Interviewer: The target is a PTS EIIB type-4 domain-containing protein from Erysipelothrix, and the binder is a nanobody. Both are numbered sequentially along the chain.

Target: MISLLRIDERLIHGQVAYSWTNTYKSQALMVITLNQKNDLERMSLELACPRNLKCFIVTIQEAVDLLKKYESKSIFVVTDCAEVVLELLKNGINIPTVNVGGLYHKSGRTQVSKTVFIDDTMREVFRKISDFGTKLEIRATPSDSPINLIKSL

Starting nanobody: QVQLQESGGGLVQAGGSLRLSCAASGSGFSIIVSGWYRQAPGKEREFVATISYDGITKYADSVKGRFTISRDNAKNTVYLQMNSLKPEDTAVYYCAVLARSRLAPYERTVYWGQGTQVTVSS

Structure prediction before any mutation:
């Protein structure tokens, strides 16, 4: 089962990965992306994964298969875009809460929080995710107070 | 911007050796992982080898034991020593690096070289 799903365009970075996986007592870390990562990107992500955790670097269909296979395991999931979450939900994966941790500044995005910048396309995707009953919170770190993303759209 | 320049390609007889080099130039970046890919005529580009900044390596099965990737971090240069070359190794060889900008460390970009031809004759 998914212990937490985090959206962060940096995917796995330093203390954030250790902090979140320790907080949720995760047994594995899964990185889910729209497109298969090349070998350089995969090596970089594997090296950033906490060494005491099994690390999966997968696309959406691979993730669906693994999440169903390992339903009894606590898995921390990280992705770099909201569309991945919507596709997981469409495939019947249960996701009670999504943490929006980092969507960074780019042209055409407006600031919602210190680390979250979104455009109109993302707003539409987040509304569809909420329609599945998934809660959307903004938190950069486990010690931050959560902010309801939907009320900020 | 990272600019990559390959060298060391050429024509070699089967069973021979070549050493490819790839020098990275530019400023304001840190190389995280370097690698080599190759593309034979009419085929998709395929993975050959990667090396992390700390020296962790990975090889495609087809080259394991014959090719060795190495790096000189001081020169921002990666090497591919190719031994026991076969006609099947004939391809354009591309250097690739995954780099992080010093000013925007959350952005990681793959940069590609222009390629160097390796031709292995029977």
């Amino acid at each position: 089962m998914i212990s937490l799903l985090r959206i962060d365009e940096r995917l796995i970075h330093g203390q954030v990965a250790y902090s979140w996986t320790n907080t949720y007592k995760s047994q594995a870390l899964m990185v889910i992306t729209l497109n298969q990562k090349n070998d350089l990107e995969r090596m970089s992500l594997e090296l950033a994964c906490p060494r005491n955790l099994k690390c999966f670097i997968v696309t959406i269909q691979e993730a669906v298969d693994l999440l169903k296979k390992y339903e009894s395991k606590s898995i921390f999931v990280v992705t770099d875009c909201a569309e991945v979450v919507l596709e997981l939900l469409k495939n019947g994966i249960n996701i009670p809460t999504v943490n929006v941790g980092g969507l960074y500044h780019k042209s055409g995005r407006t600031q919602v929080s210190k680390t979250v910048f979104i455009d109109d396309t993302m707003r539409e995707v987040f509304r569809k995710i909420s329609d599945f009953g998934t809660k959307l919170e903004i938190r950069a770190t486990p010690s931050d107070s959560p902010i309801n993303l939907i009320k900020s759209l | 911007q990272v600019q990559l320049q390959e060298s060391g390609g050429g024509l070699v007889q089967a069973g021979g050796s070549l050493r490819l080099s790839c020098a990275a130039s530019g400023s304001g970046f840190s190389i995280i992982v370097s690698g080599w890919y190759r593309q034979a005529p009419g085929k998709e580009r395929e993975f050959v080898a990667t090396i992390s900044y700390d020296g962790i390596t990975k090889y495609a099965d087809s080259v394991k034991g014959r090719f060795t990737i190495s790096r000189d971090n001081a020169k921002n240069t990666v090497y591919l020593q190719m031994n026991s070359l076969k006609p099947e190794d004939t391809a354009v060889y591309y250097c690739a690096v995954l780099a992080r900008s010093r000013l925007a460390p959350y952005e990681r970009t793959v940069y590609w070289g222009q390629g160097t031809q390796v031709t292995v004759s029977s």

Designer: Nothing here has been tested at the bench: the structures, and every effect on binding, are a model's predictions.

Interviewer: True or false: T57I would boost the binder's predicted affinity for the target.

Designer: False; predicted affinity goes down, so the parent sequence stays as it is. T57 is in CDR2, where it lightly touches the target's M43. I57 has no steady contact with the target, although the binder's Y37 now also rests against the target's D39. Losing one light touch may matter, but the contacts don't fully explain the drop.

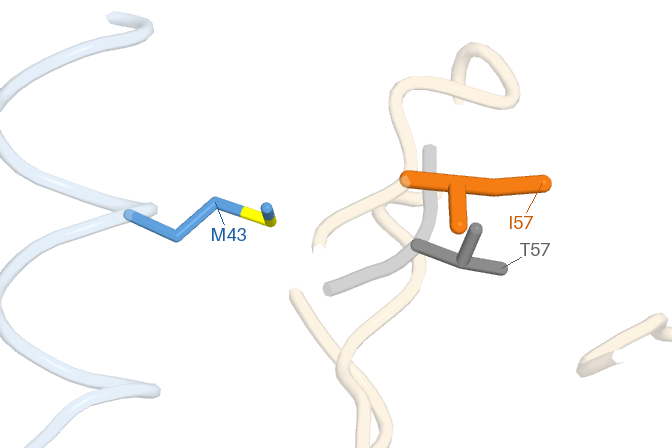
T57I in close-up, with the old side chain in gray, the new one in orange and the target's M43 in blue. Each close-up shows one of several predicted models, with close polar atoms joined by dashes; some don't hold up in repeat predictions, and the text doesn't count them.

Interviewer: What does Y106H do to the binder's predicted affinity?

Designer: It raises it, and H106 joins the parent sequence. This CDR3 residue lies against the target's R10 and Y104, and does so both as tyrosine and as histidine. Histidine keeps an aromatic ring in a smaller, more polar side chain, which may suit this spot, but the contacts themselves show no difference.

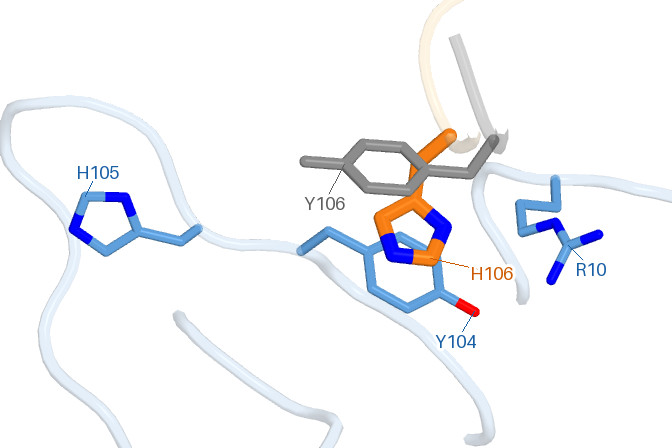
Y106H beside the target's R10, Y104 and H105.

Interviewer: If the G35F/I51L mutant were made, would it be expected to lose grip on the target?

Designer: Yes, its predicted grip loosens, and the parent sequence stands. G35, in CDR1, just reaches the target's L40, while F35 presses on both L40 and M43. I51, in CDR2, gives up a slight touch on M43 as leucine. The whole binder shifts: V33 comes away from L40 and M43, and Y37 loses its hydrogen bond to the backbone of D39. F47 gains M43 and S52 gains L47, but R100 ends up near the target's R10, which is also positive. Phenylalanine's bulk in place of glycine probably drives the shift, though the two mutations aren't separated.

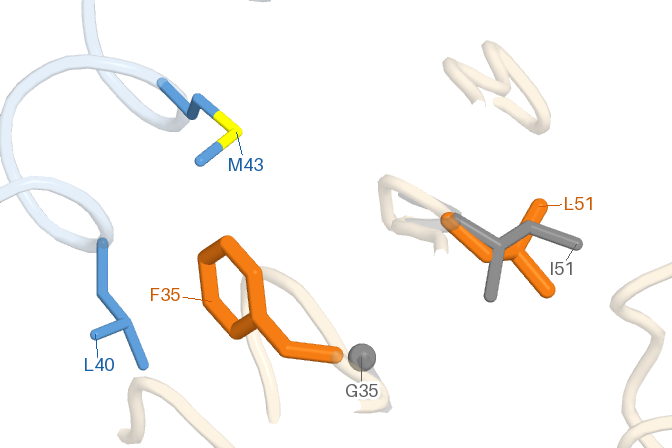
G35F/I51L near the target's L40 and M43, with the old binder laid onto the new pose.

Interviewer: Good or bad for predicted binding: T50Y/V110N?

Designer: Bad, and by a large margin; the parent sequence is kept. T50, in CDR2, nestles against the target's D39, L40 and M43, and V110, in CDR3, lies against E41. With both changed, the model can't settle on a reliable way of docking the binder, so there are no new contacts to read. Tyrosine may be too big for a spot that holds threonine, but the pair can't be untangled.

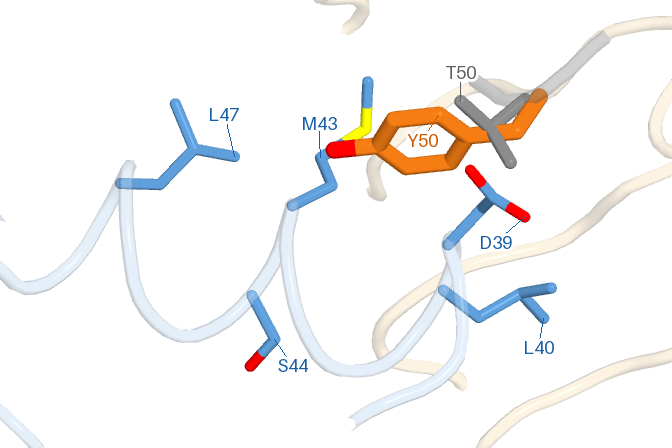
T50Y, laid onto the earlier design's pose, near the target's D39, L40, M43, S44 and L47.

Interviewer: In what direction, if any, would D54G/R108E move predicted binding?

Designer: Upward, and both mutations enter the parent sequence. The contacts don't say why. Position 54, in CDR2, has no steady contact with the target before or after. Position 108, in CDR3, grazes the target's S44 as arginine and as glutamate alike, despite the reversed charge. R100 even moves close to the target's like-charged R10. Nothing shows which mutation helps.

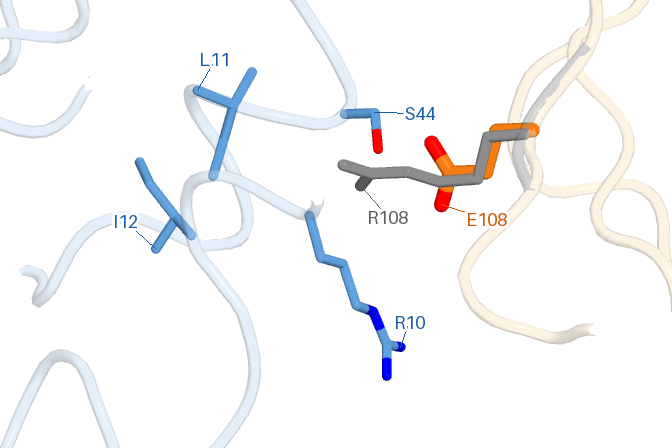
R108E near the target's R10, L11, I12 and S44.

Interviewer: True or false: S52M/T57V would boost predicted affinity.

Designer: False; predicted affinity falls sharply, and the parent sequence holds. Both residues are in CDR2. S52 brushes the target's M43 and L47, and T57 brushes M43. In the mutant, the model has no dependable placement for the binder. Methionine is much larger than serine and may crowd this closely spaced patch, but T57V could share the blame.

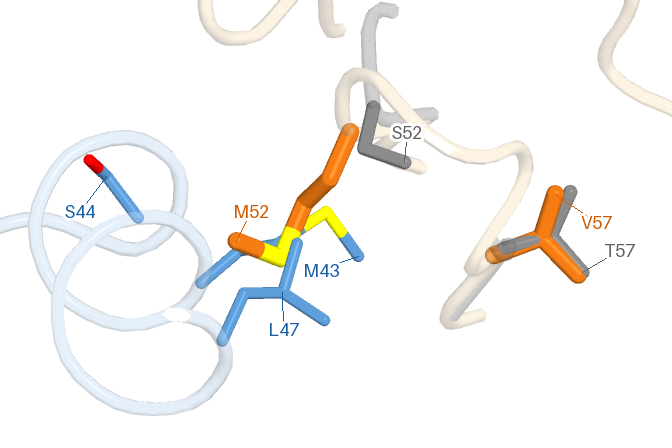
S52M/T57V, laid onto the earlier design's pose, near the target's M43, S44 and L47.

Interviewer: What does H106R do to predicted affinity?

Designer: It lowers it, so H106 stays in the parent sequence. In the parent, H106 rests against the target's Y104. R106 covers both Y104 and R10, and R100 no longer sits near R10. More contact doesn't help here, probably because the mutation sets one positive side chain against another.

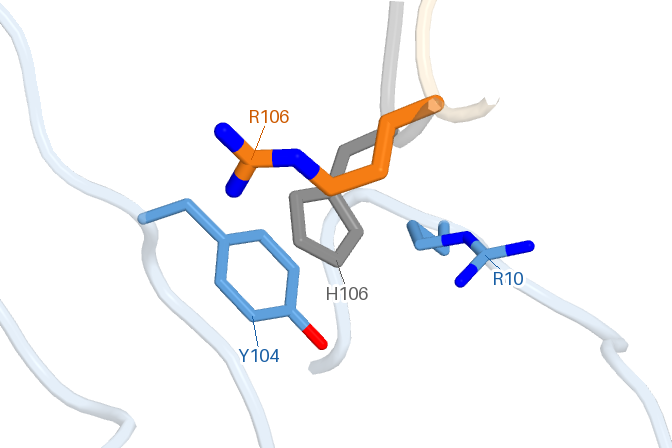
H106R near the target's R10 and Y104.

Interviewer: Suppose the S34G/K58R mutant were made. Would it be expected to lose grip?

Designer: No, its predicted grip stays about the same, and the parent sequence is unchanged. Position 34, in CDR1, touches the target's L40 only lightly, as serine or as glycine. In CDR2, K58 skims M43, whereas R58 lies firmly against it and forms a salt bridge with the target's E46. That looks like an improvement, yet the prediction gives it no credit, and the contacts don't say why.

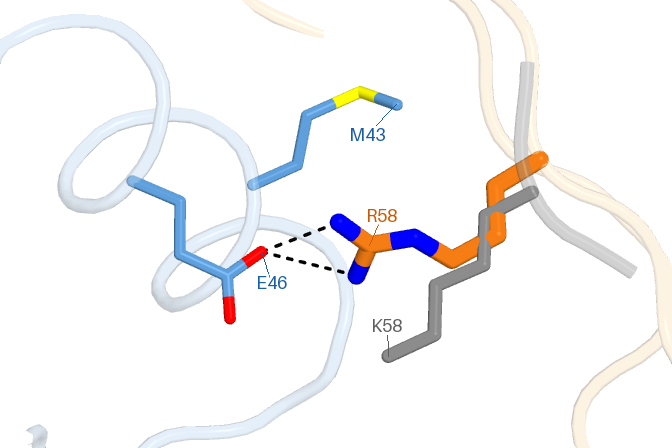
K58R near the target's M43 and E46.

Interviewer: Is L98S/P105G good or bad for predicted binding?

Designer: Bad; the parent sequence remains. Both positions are in CDR3. L98 covers the target's L40 and E41, while S98 only grazes L40 and S44. P105 has a light touch on R10, which G105 replaces with a hydrogen bond from its own backbone. I32 and E108 gain contact with S44, and K58 forms a salt bridge with D39. Against that, Y37 pulls back from D39, I56 from L47 and H106 from Y104. The likeliest cost is swapping a greasy leucine for a small polar serine over L40, though P105G may contribute.

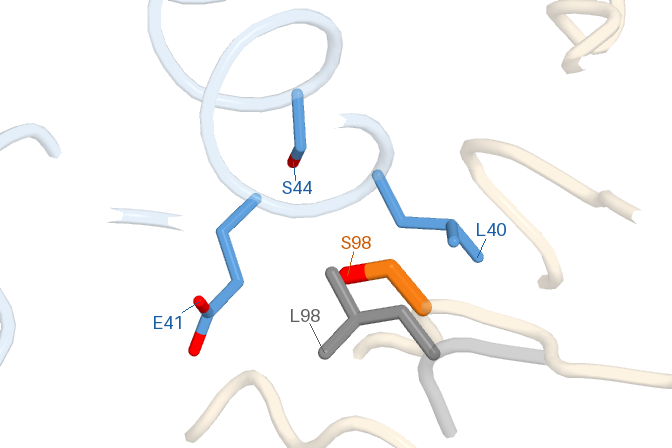
L98S near the target's L40, E41 and S44.

Interviewer: Which way, if any, does S34K/V110T move predicted binding?

Designer: Upward, and both mutations are carried into the parent sequence. Position 34 still only touches the target's L40 lightly. At 110, valine's packing against E41 gives way to a hydrogen bond between T110 and the target's N38. A small polar side chain plausibly suits polar N38 better than valine does, but the two mutations arrive together.

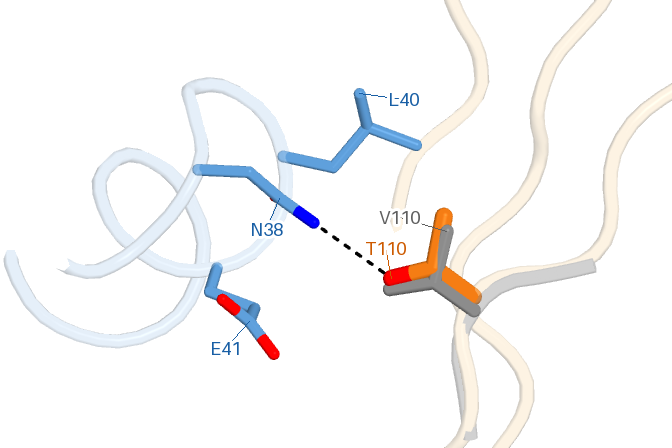
V110T near the target's N38, L40 and E41.

Interviewer: True or false: L98G would boost predicted affinity.

Designer: False; predicted affinity drops steeply, and the parent sequence stays. This mutation is alone, so the loss belongs to position 98. L98 lies over the target's L40 and E41, and glycine has no side chain to do that. The model can no longer place the binder with any confidence, which suggests that this leucine is a main anchor.

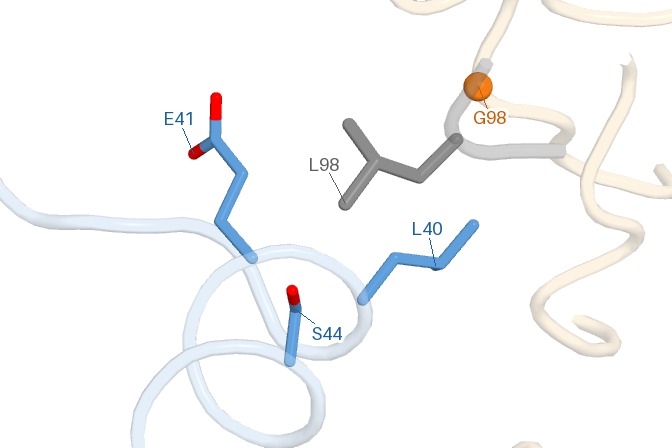
L98G, laid onto the earlier design's pose, near the target's L40, E41 and S44.

Interviewer: What does V33R/H106L do to predicted affinity?

Designer: It lowers it greatly, and the parent sequence is retained. V33, in CDR1, is tucked against the target's L40, M43 and S44, while H106 lies on R10 and Y104. With both replaced, no trustworthy docking emerges. A long, charged arginine is a poor match for the greasy L40 and M43, which may be the larger problem, but leucine also removes the ring at 106.

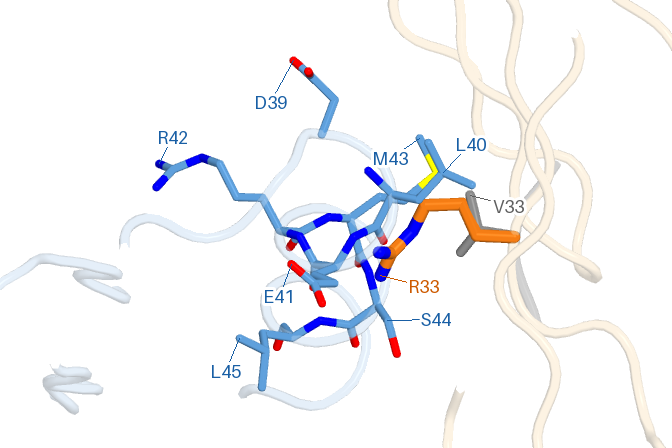
V33R, laid onto the earlier design's pose, near the target's D39, L40, E41, R42, M43, S44 and L45.

Interviewer: Would the T50W/T110Q mutant be expected to lose grip on the target?

Designer: Yes, its predicted grip loosens badly, so the parent sequence stands. T50 fits against the target's D39, L40 and M43, and T110 hydrogen-bonds to N38. Neither set of contacts can be traced in the mutant, because its docking is too uncertain. As with T50Y, a large aromatic side chain at 50 is a reasonable suspect, and again it comes with a change at 110.

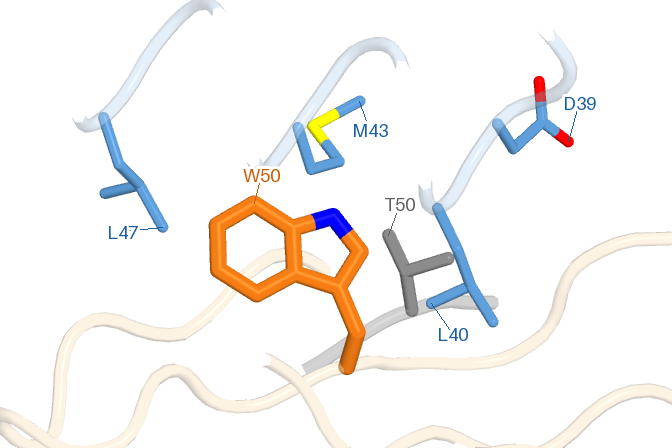
T50W near the target's D39, L40, M43 and L47.

Interviewer: Good or bad for predicted binding: I32L/K34S?

Designer: Neither; predicted binding is about level, and the parent sequence keeps I32 and K34. Both are CDR1 residues at the edge of the contact. Position 32 touches the target's S44 lightly and position 34 touches L40 lightly, before and after. With so little contact at stake, a flat result makes sense.

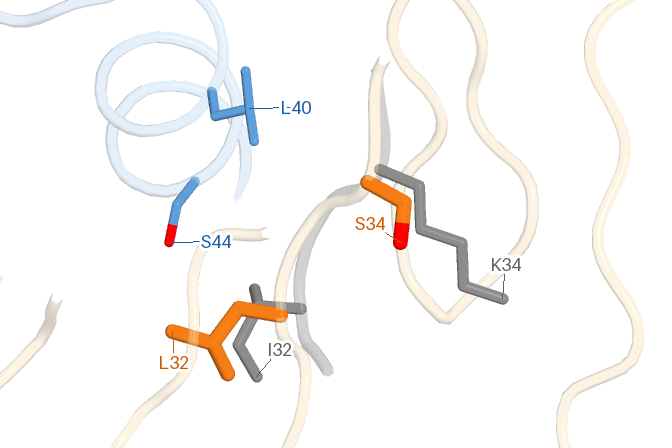
I32L/K34S near the target's L40 and S44.

Interviewer: And I32L alone: in what direction would it move predicted binding?

Designer: No clear direction; it stays about where it is, as does the parent sequence. Leucine makes the same slight contact with the target's S44 as isoleucine, and the two are similar in size and greasiness. Since adding K34S to I32L changes little either, K34 probably contributes little, which hints that V110T brought most of the earlier gain.

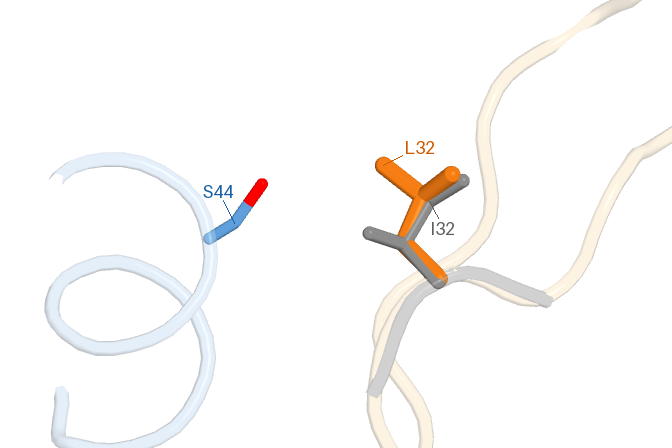
I32L near the target's S44.

Interviewer: True or false: S101D/L103I would boost predicted affinity.

Designer: False; predicted affinity stays about level, and the parent sequence is untouched. Both residues are in CDR3, but neither has steady contact with the target, before or after. Even a new negative charge at 101 has nothing close by to act on.

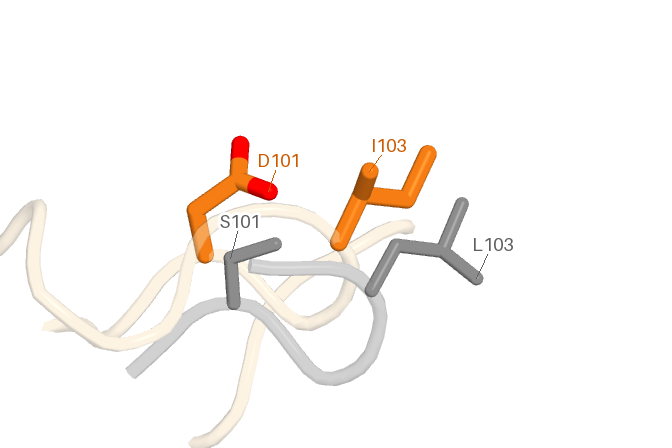
S101D/L103I, with no target residue close enough to be drawn.

Interviewer: What does S52T do to predicted affinity?

Designer: It lowers it, and the parent sequence stays. T52 makes fuller contact with the target's M43 and L47 than S52 does, and I56 also reaches M43. But V33 loses M43 and T50 loses D39. The slightly larger side chain may be disturbing better-placed neighbors.

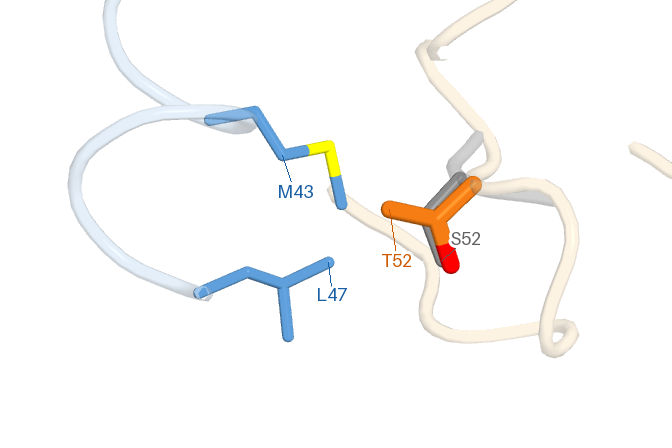
S52T near the target's M43 and L47.

Interviewer: Which design comes out best overall?

Designer: The parent sequence as it now stands, with S34K, D54G, Y106H, R108E and V110T. It is predicted to bind far better than the starting nanobody, and its modelled pose is a confident one.

Final nanobody: QVQLQESGGGLVQAGGSLRLSCAASGSGFSIIVKGWYRQAPGKEREFVATISYGGITKYADSVKGRFTISRDNAKNTVYLQMNSLKPEDTAVYYCAVLARSRLAPHEETTYWGQGTQVTVSS

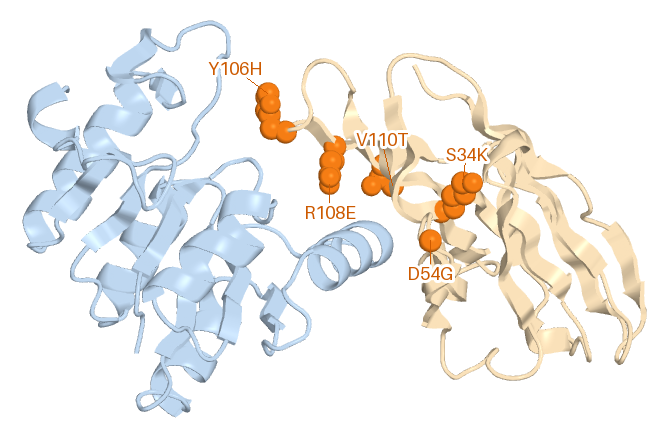
The whole final complex, with the target in pale blue, the binder in pale orange and the side chains that differ from the start as orange spheres.

Interviewer: So what does this target want from a binder?

Designer: The predictions favor a close, mostly greasy fit over the target's helix residues L40 and M43, with polar contacts around it. L98 is the clearest anchor: glycine alone ruins the predicted binding, and serine goes with a loss. V33 and T50 look like places for compact side chains. Arginine at 33 and large aromatics at 50 all do badly, though always alongside another mutation.

Y37 is worth keeping for its hydrogen bonds to D39, although it is never mutated here. At 110, a small polar threonine that reaches N38 looks best. At 106, against R10 and Y104, histidine is favored over tyrosine, and arginine is disfavored, plausibly because R10 is also positive.

What to avoid is bulk in tight places. S52 does worse even as threonine, G35F comes with a shifted pose, and T57 is best left alone. Positions 32, 34, 101 and 103 seem tolerant, so they offer little to gain. And extra contacts are no guarantee: K58R, H106R and S52T all add some without any predicted benefit.